# Side-chain changes in a nanobody designed against a DUF1330 domain-containing protein

The target was a DUF1330 domain-containing protein, taken as this sequence: MTQTNAIILSFDADKAEEFERLFEKEVLPLWRRFKAEGKFVSASLTPVQDGNQGKRGVRDYILHVEVPSMSEHEAFDTNPDFTRFLPKAQEMQVAEPLVFLGQTLFQV

The starting nanobody (VHH), numbered sequentially and not by an antibody scheme, was: QWQLVESGGGLVQAGGSLRLSCTASGFAIMFYTMGWYRQTAGNEREWVALITFDDKTKYADSVKGRFTISRDNAKNTVYLQMNSLKPEDTAVYYCTAVRKGPFAPKPEEYWGQGTPVTVSS

Modelled complex:
Amino acid sequence: MTQTNAIILSFDADKAEEFERLFEKEVLPLWRRFKAEGKFVSASLTPVQDGNQGKRGVRDYILHVEVPSMSEHEAFDTNPDFTRFLPKAQEMQVAEPLVFLGQTLFQV
Amino acid sequence: QWQLVESGGGLVQAGGSLRLSCTASGFAIMFYTMGWYRQTAGNEREWVALITFDDKTKYADSVKGRFTISRDNAKNTVYLQMNSLKPEDTAVYYCTAVRKGPFAPKPEEYWGQGTPVTVSS
């Protein structure tokens, strides 16, 4: 049974491109490595383009990671490359993240 | 809203045993580091034990070998089995839940209301 880690992130819209560039440079290679090593089942970052929760001046993102267990999630969260990235991203956030964790019932 | 509710405290003679329970509502303990602290009158809260999301445990030196922390994720409950109790174990015992999300600015730290334990000589 795998585990879903889903997070809604809210960033200053004026800094959204900076965040995306930083993410691509500093996080995406680590995501690829974790996927290749079997530590991630899948990972994605999606800018929200439509929904009923939007706010002016805010860019929301859906961050979704599927992992075999919470141990793999913890290994990613404590990785030095990720922990060095986090303070930079946090400076651009405008709200507390919405965090959803669960045991995945069905997956294809 | 989330809550942590402790139970199982009471009066016990030295050398005796008690089992404390702490039940969470509003969130799932399987994603948290759960812990116990205790406080005597006039003193700061003292850490007692913790159990991580992957069931690794740690204990304060003063309780090692006598206390055991465990959890039942299906019941959303964490336990503290206290054996070989001493008068110095007399305190109010508090359950905690802690999680630091990577994008959150500060750790989330939740506390129960406490359950008193008195160990008589």

All structures and effects on binding described here were computed, and none was measured.

Step 1. M30N, in CDR1, was predicted to be damaging relative to the starting design, which remained the reference (the best design so far, on which each change was made). Binder M30 had rested against Q103 in a target strand. With the shorter, more polar asparagine, the nanobody could not be placed reliably, so a loss of that packing is only a possible explanation.

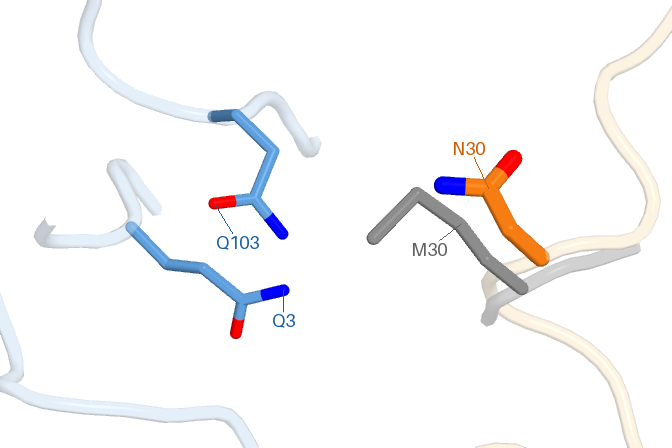
M30N beside target Q3 and Q103, with the old side chain in gray, the new one in orange and target residues in blue. Here and below, any dashes link polar atoms that lie close in one sampled model; a bond that most other predictions lack is treated as absent in the text.

Step 2. F53W, in CDR2, was predicted to be tolerated, ranking about level with the reference, and was not kept. The phenylalanine had lain against target helix residues M70 and E74. Tryptophan held both contacts and also reached S71. The site apparently had room for a larger ring but offered no clear reward for it.

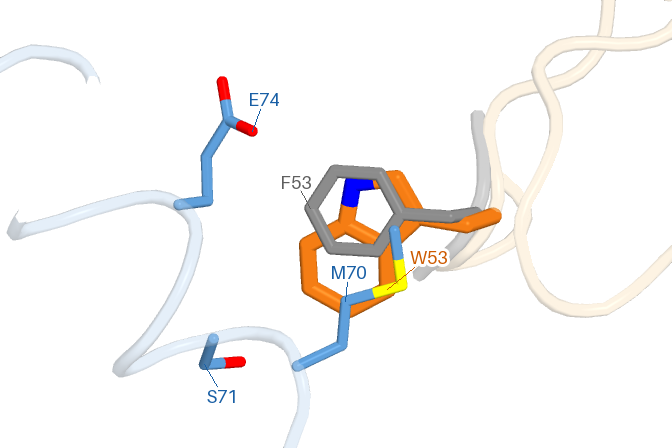
F53W with target M70, S71 and E74.

Step 3. The CDR1 change F31K was predicted to be damaging, and the reference stood. Binder F31 had packed against target M70 and the strand residues Q3, L101 and G102, whereas the lysine variant gave no dependable model of the complex. A flexible, charged side chain is probably a poor substitute for a flat ring on a patch built around methionine and leucine.

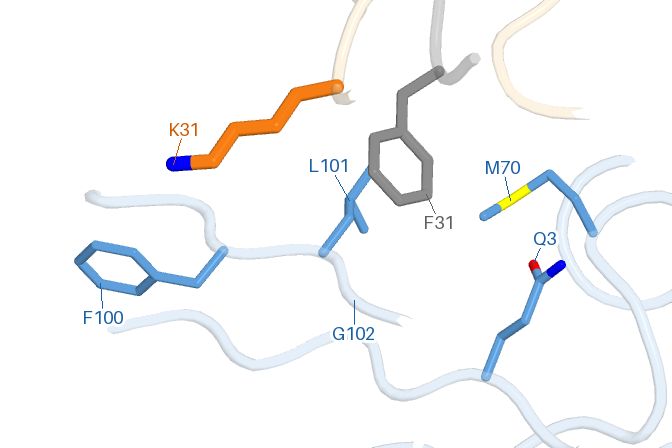
F31K with target Q3, M70, F100, L101 and G102.

Step 4. F103W/P105R, in CDR3, was predicted to be strongly advantageous and became the reference. Binder F103 had occupied a largely hydrophobic pocket formed by target L9, L63, F82, F85, L86, Q93 and P97. Tryptophan kept the nonpolar contacts, added F11 and A89, and met Q93 through a hydrogen bond from its own backbone. Binder P105 had simply leaned on target E96. Arginine hydrogen-bonded to E96 through its main chain and to the backbone of target Q90 through its side chain, while binder P102 lost touch with target L86. Fuller occupation of the pocket and the new hydrogen bonds may both have helped, but neither change was tested alone.

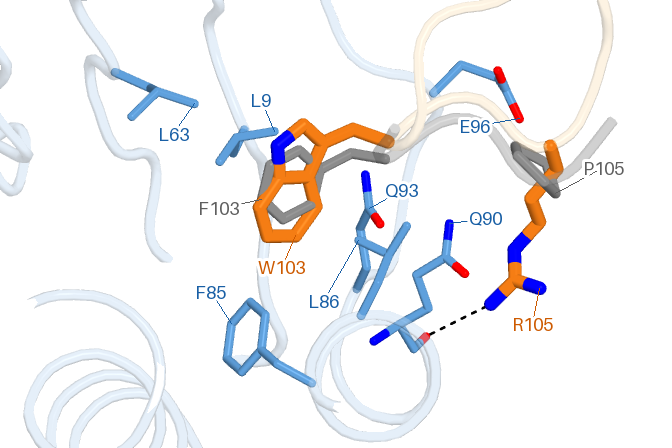
F103W/P105R with target L9, L63, F85, L86, Q90, Q93 and E96.

Step 5. F31A was predicted to be severely damaging and was discarded. In the new reference, binder F31 covered target M70, L101 and G102, and with alanine no reliable binding arrangement emerged. Because alanine introduces no charge, the result suggested that losing the large ring was costly in itself.

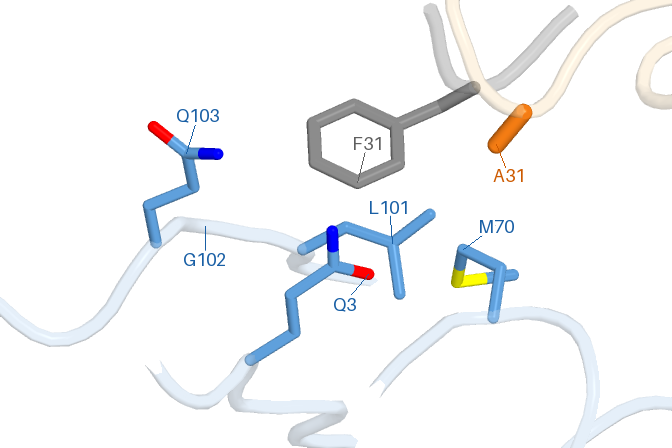
F31A with target Q3, M70, L101, G102 and Q103.

Step 6. F31K, now made on the reference carrying W103 and R105, was predicted to be severely damaging and was again rejected. The ring that had lain on target M70, L101 and G102 was gone, and the placement of the nanobody was once more uncertain. The improved CDR3 evidently could not compensate for this change in CDR1.

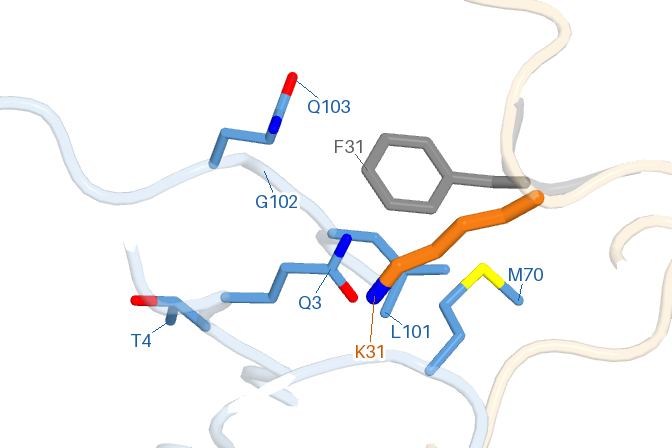
F31K laid onto the earlier design's pose, with target Q3, T4, M70, L101, G102 and Q103.

Step 7. The CDR3 pair P102V/R105Y was predicted to be severely damaging and was dropped. Binder P102 had touched target D77 and F82 and made a backbone hydrogen bond to Q90. Valine kept the packing and added L86, but lacked the bond. At binder position 105, tyrosine retained the main-chain bond to target E96, packed against Q93 and E96, and bonded to the backbone of Q93 instead of Q90. The nanobody also shifted on the target. Losing proline's rigidity or the two links to Q90 may have been responsible, although the changes could not be judged separately.

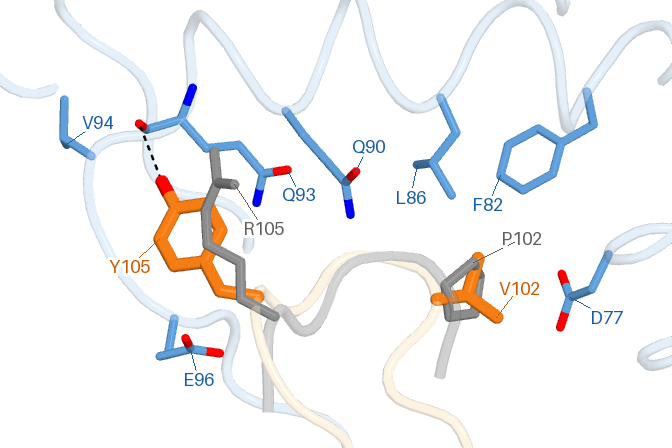
P102V/R105Y with target D77, F82, L86, Q90, Q93 and E96.

Step 8. A104L/R105S was predicted to be damaging, leaving the reference unchanged. Binder A104 had touched target P97, and leucine extended to V99 as well. Serine bonded to target E96 through both backbone and side chain but gave up arginine's bond to Q90, and binder W103 lost its bond to target Q93. The extra packing seemingly did not repay these losses, though either change could have caused the decline.

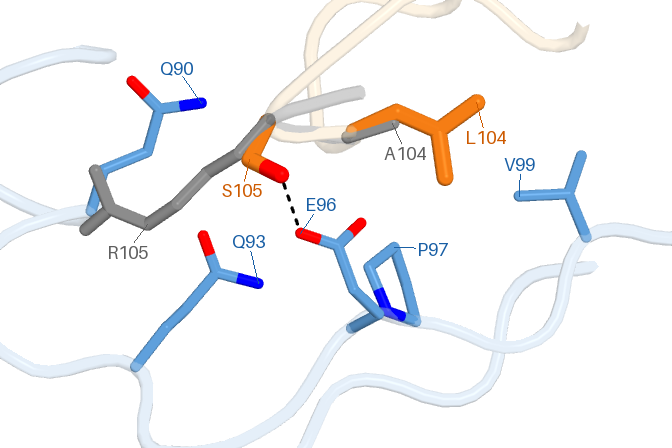
A104L/R105S with target Q90, Q93, E96, P97 and V99.

Step 9. On its own, W103Y was predicted to be damaging, so tryptophan stayed. Tyrosine still met target L9, L63, F82, F85 and L86, but no longer F11, A89 or P97, and its backbone bond moved from Q93 to Q90. Binder A104 gained a backbone bond to target Q90 as binder P102 lost one. A smaller ring bearing a polar hydroxyl probably suited this hydrophobic pocket less well.

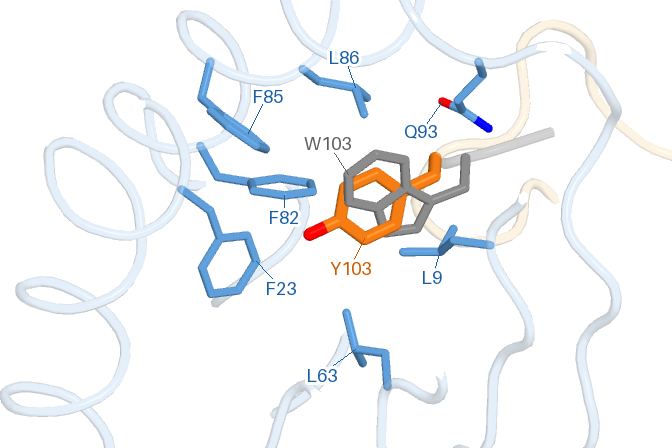
W103Y with target L9, F23, L63, F82, F85, L86 and Q93.

Step 10. F31D was predicted to be severely damaging and was set aside. Where phenylalanine had packed against target M70, L101 and G102, the aspartate variant yielded no trustworthy structure to inspect. A short, charged side chain would be expected to cover little of this nonpolar surface and to be costly to strip of water.

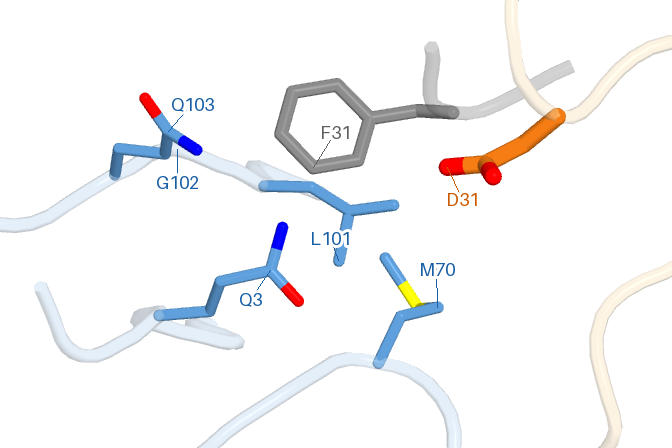
F31D with target Q3, M70, L101, G102 and Q103.

Step 11. Made together in CDR1, M30I/F31S was predicted to be severely damaging and was not retained. Neither new residue held a consistent contact, so the packing against target Q103, M70, L101 and G102 disappeared. Binder F53 also left target M70, binder R99 left L101, and binder R105 lost its bond to Q90. CDR3 made some gains, with W103 reaching target F19 and both R105 and K106 adding contacts to target E96. The pattern suggested that CDR1 helped to seat the other loops.

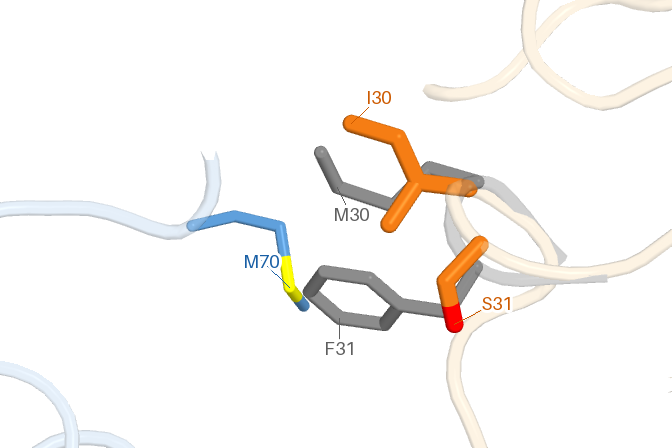
M30I/F31S near target M70, with the old binder laid onto the new pose.

Step 12. R99L/W103V, in CDR3, was predicted to be severely damaging, and the reference was kept. Binder R99 had lain against target L101 while W103 filled the hydrophobic pocket, but the variant could not be positioned with confidence. Valine would probably leave much of that pocket empty, although a contribution from R99L could not be excluded.

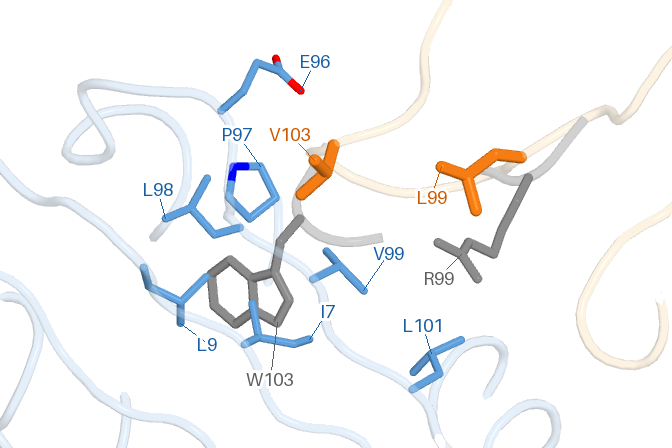
R99L/W103V laid onto the earlier design's pose, with target I7, L9, P97, V99 and L101.

Step 13. F53V/W103F was predicted to be tolerated, with no clear gain or loss, and was not adopted. Valine preserved the contacts of binder position 53 with target M70 and E74. Phenylalanine at 103 gave up target F11 and A89 but kept the rest of the pocket and the backbone bond to Q93. Binder D54 and P102 picked up target S71 and L86, respectively. This hinted that R105 had mattered in step 4, though the accompanying F53V prevented a clean comparison.

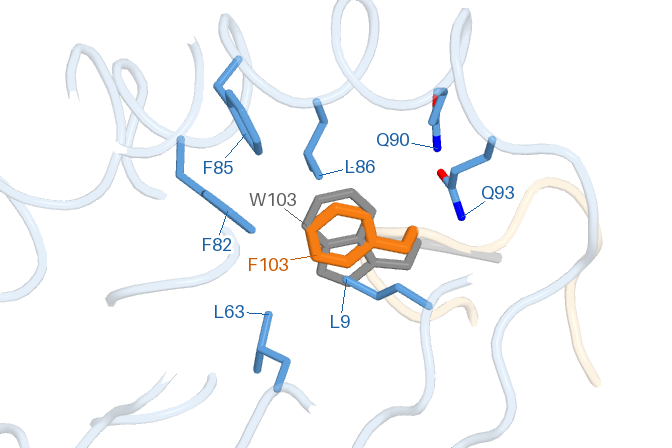
W103F with target L9, L63, F82, F85, L86, Q90 and Q93.

Step 14. A104F was predicted to be severely damaging, and alanine was retained. The ring kept alanine's contact with target P97 and added V99, while binder P102 gained target L86. These contacts did not explain the result. As leucine here had also been part of an unfavorable pair, one possibility is that bulk next to binder W103 strained the loop.

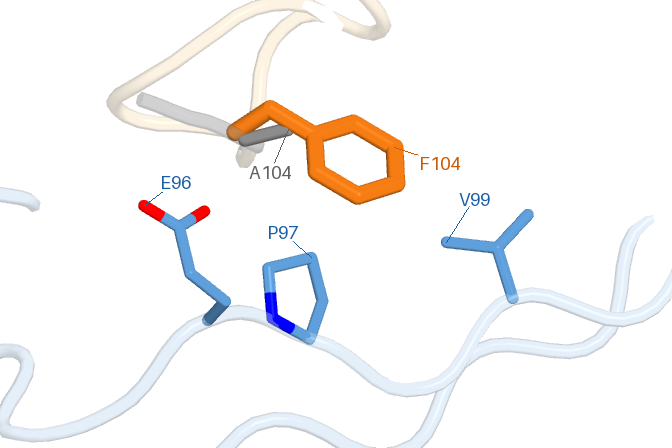
A104F with target E96, P97 and V99.

Step 15. G101E, in CDR3, was predicted to be advantageous and was carried forward into the reference. Glycine had made no lasting contact, whereas glutamate lay against V99 in a target strand. Its methylene groups could supply that packing while the carboxylate stayed in water, and replacing glycine may also have made the loop less flexible.

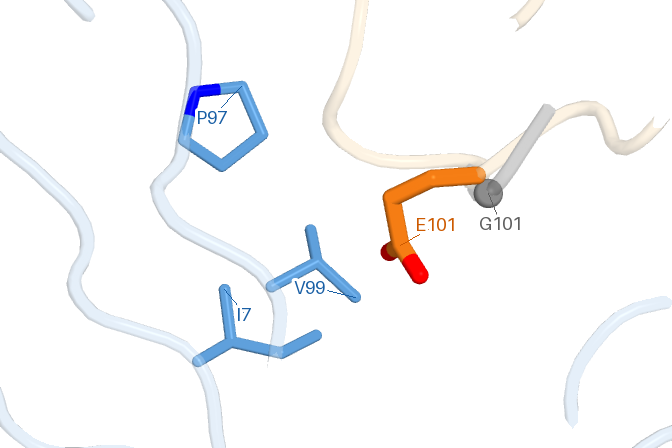
G101E with target I7, P97 and V99.

Step 16. R99I/R105K was predicted to be damaging, so both arginines stayed. Isoleucine failed to maintain the contact of binder R99 with target L101. Lysine kept the backbone bond to target E96, the only steady contact of R105 in this reference, and binder W103 exchanged target F11 for F19. The shorter reach of isoleucine was a plausible cause, but its effect was not isolated.

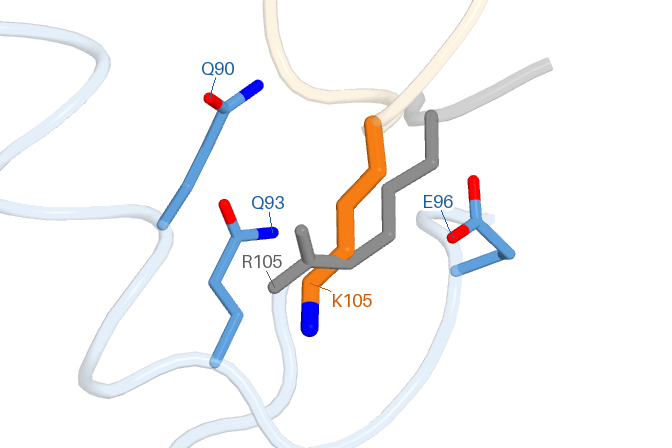
R105K with target Q90, Q93 and E96.

Step 17. E101L was predicted to be damaging and was not taken up. Leucine touched target V99 as glutamate had, yet three contacts were lost elsewhere: binder F31 with target G102, binder R99 with target L101, and binder W103 with target F11. Touching V99 was therefore unlikely to be glutamate's whole contribution, and its charge or shape may have helped to hold the loop in position.

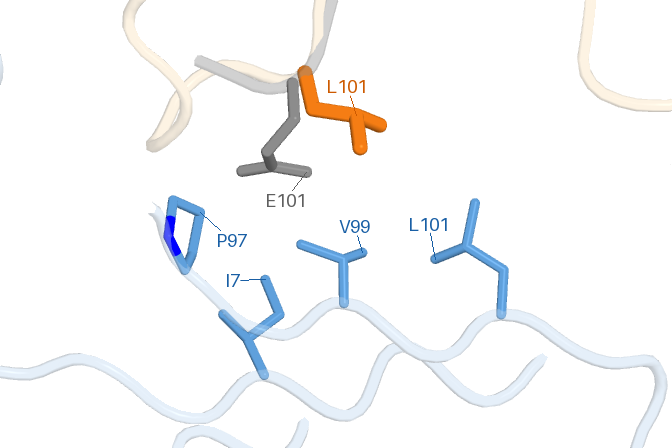
E101L with target I7, P97, V99 and L101.

Step 18. D54G, in CDR2, was predicted to be advantageous and entered the reference. Aspartate had only grazed target S71, whereas the glycine backbone hydrogen-bonded to both S71 and E74. Binder T52 gained packing and a hydrogen bond with target E74, and binder F53 traded target S71 for H73. Removing a negative charge near E74, together with glycine's conformational freedom, probably let the loop settle closer to the helix.

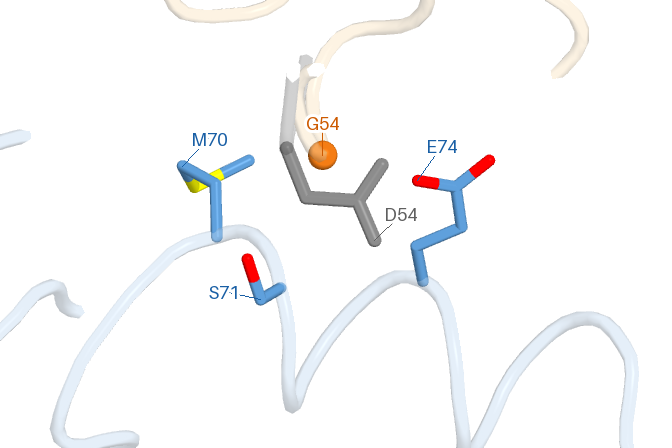
D54G with target M70, S71 and E74, the old binder laid onto the new pose.

The best design of the series carried D54G/G101E/F103W/P105R. It ranked far above the start, and its interface was predicted with confidence. Its sequence was: QWQLVESGGGLVQAGGSLRLSCTASGFAIMFYTMGWYRQTAGNEREWVALITFGDKTKYADSVKGRFTISRDNAKNTVYLQMNSLKPEDTAVYYCTAVRKEPWARKPEEYWGQGTPVTVSS

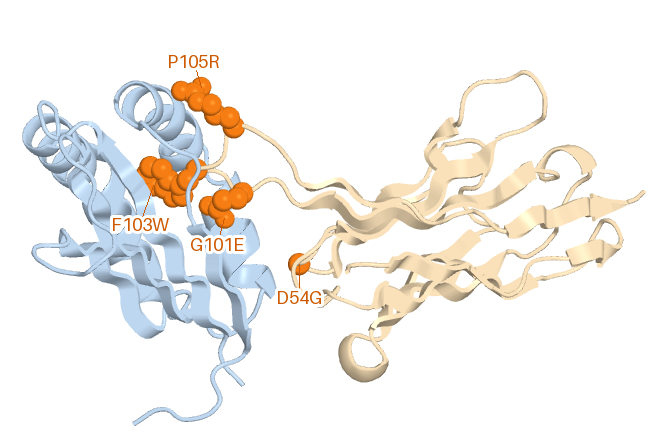
The whole final complex, with the target in pale blue, the binder in pale orange and the side chains that differ from the start as orange spheres.

Taken together, the predictions favored a binder with two aromatic anchors. One was binder position 103, in the pocket lined by target L9, L63, F82, F85 and L86. Tryptophan served there, as did phenylalanine when paired with F53V, whereas tyrosine fared worse and valine belonged to a severely damaging pair. The other was binder F31, on target M70, L101 and G102, where every variant with a small, polar or charged replacement ranked lower. Nearby, the predictions favored keeping the long side chains of binder M30, against target Q103, and, less certainly, binder R99, against target L101.

Around the pocket, the preferred CDR3 had glutamate at 101, proline at 102, a small alanine at 104 and arginine at 105, with the loop hydrogen-bonded to target Q90, Q93 and E96. The evidence for positions 102 and 105 came only from paired changes. In CDR2, position 53 accepted nonpolar side chains of different sizes, and glycine was favored over aspartate at 54, beside target S71 and E74. The predictions argued against stripping down either anchor and against adding hydrophobic bulk at binder positions 101 or 104, even where the new side chain touched the target.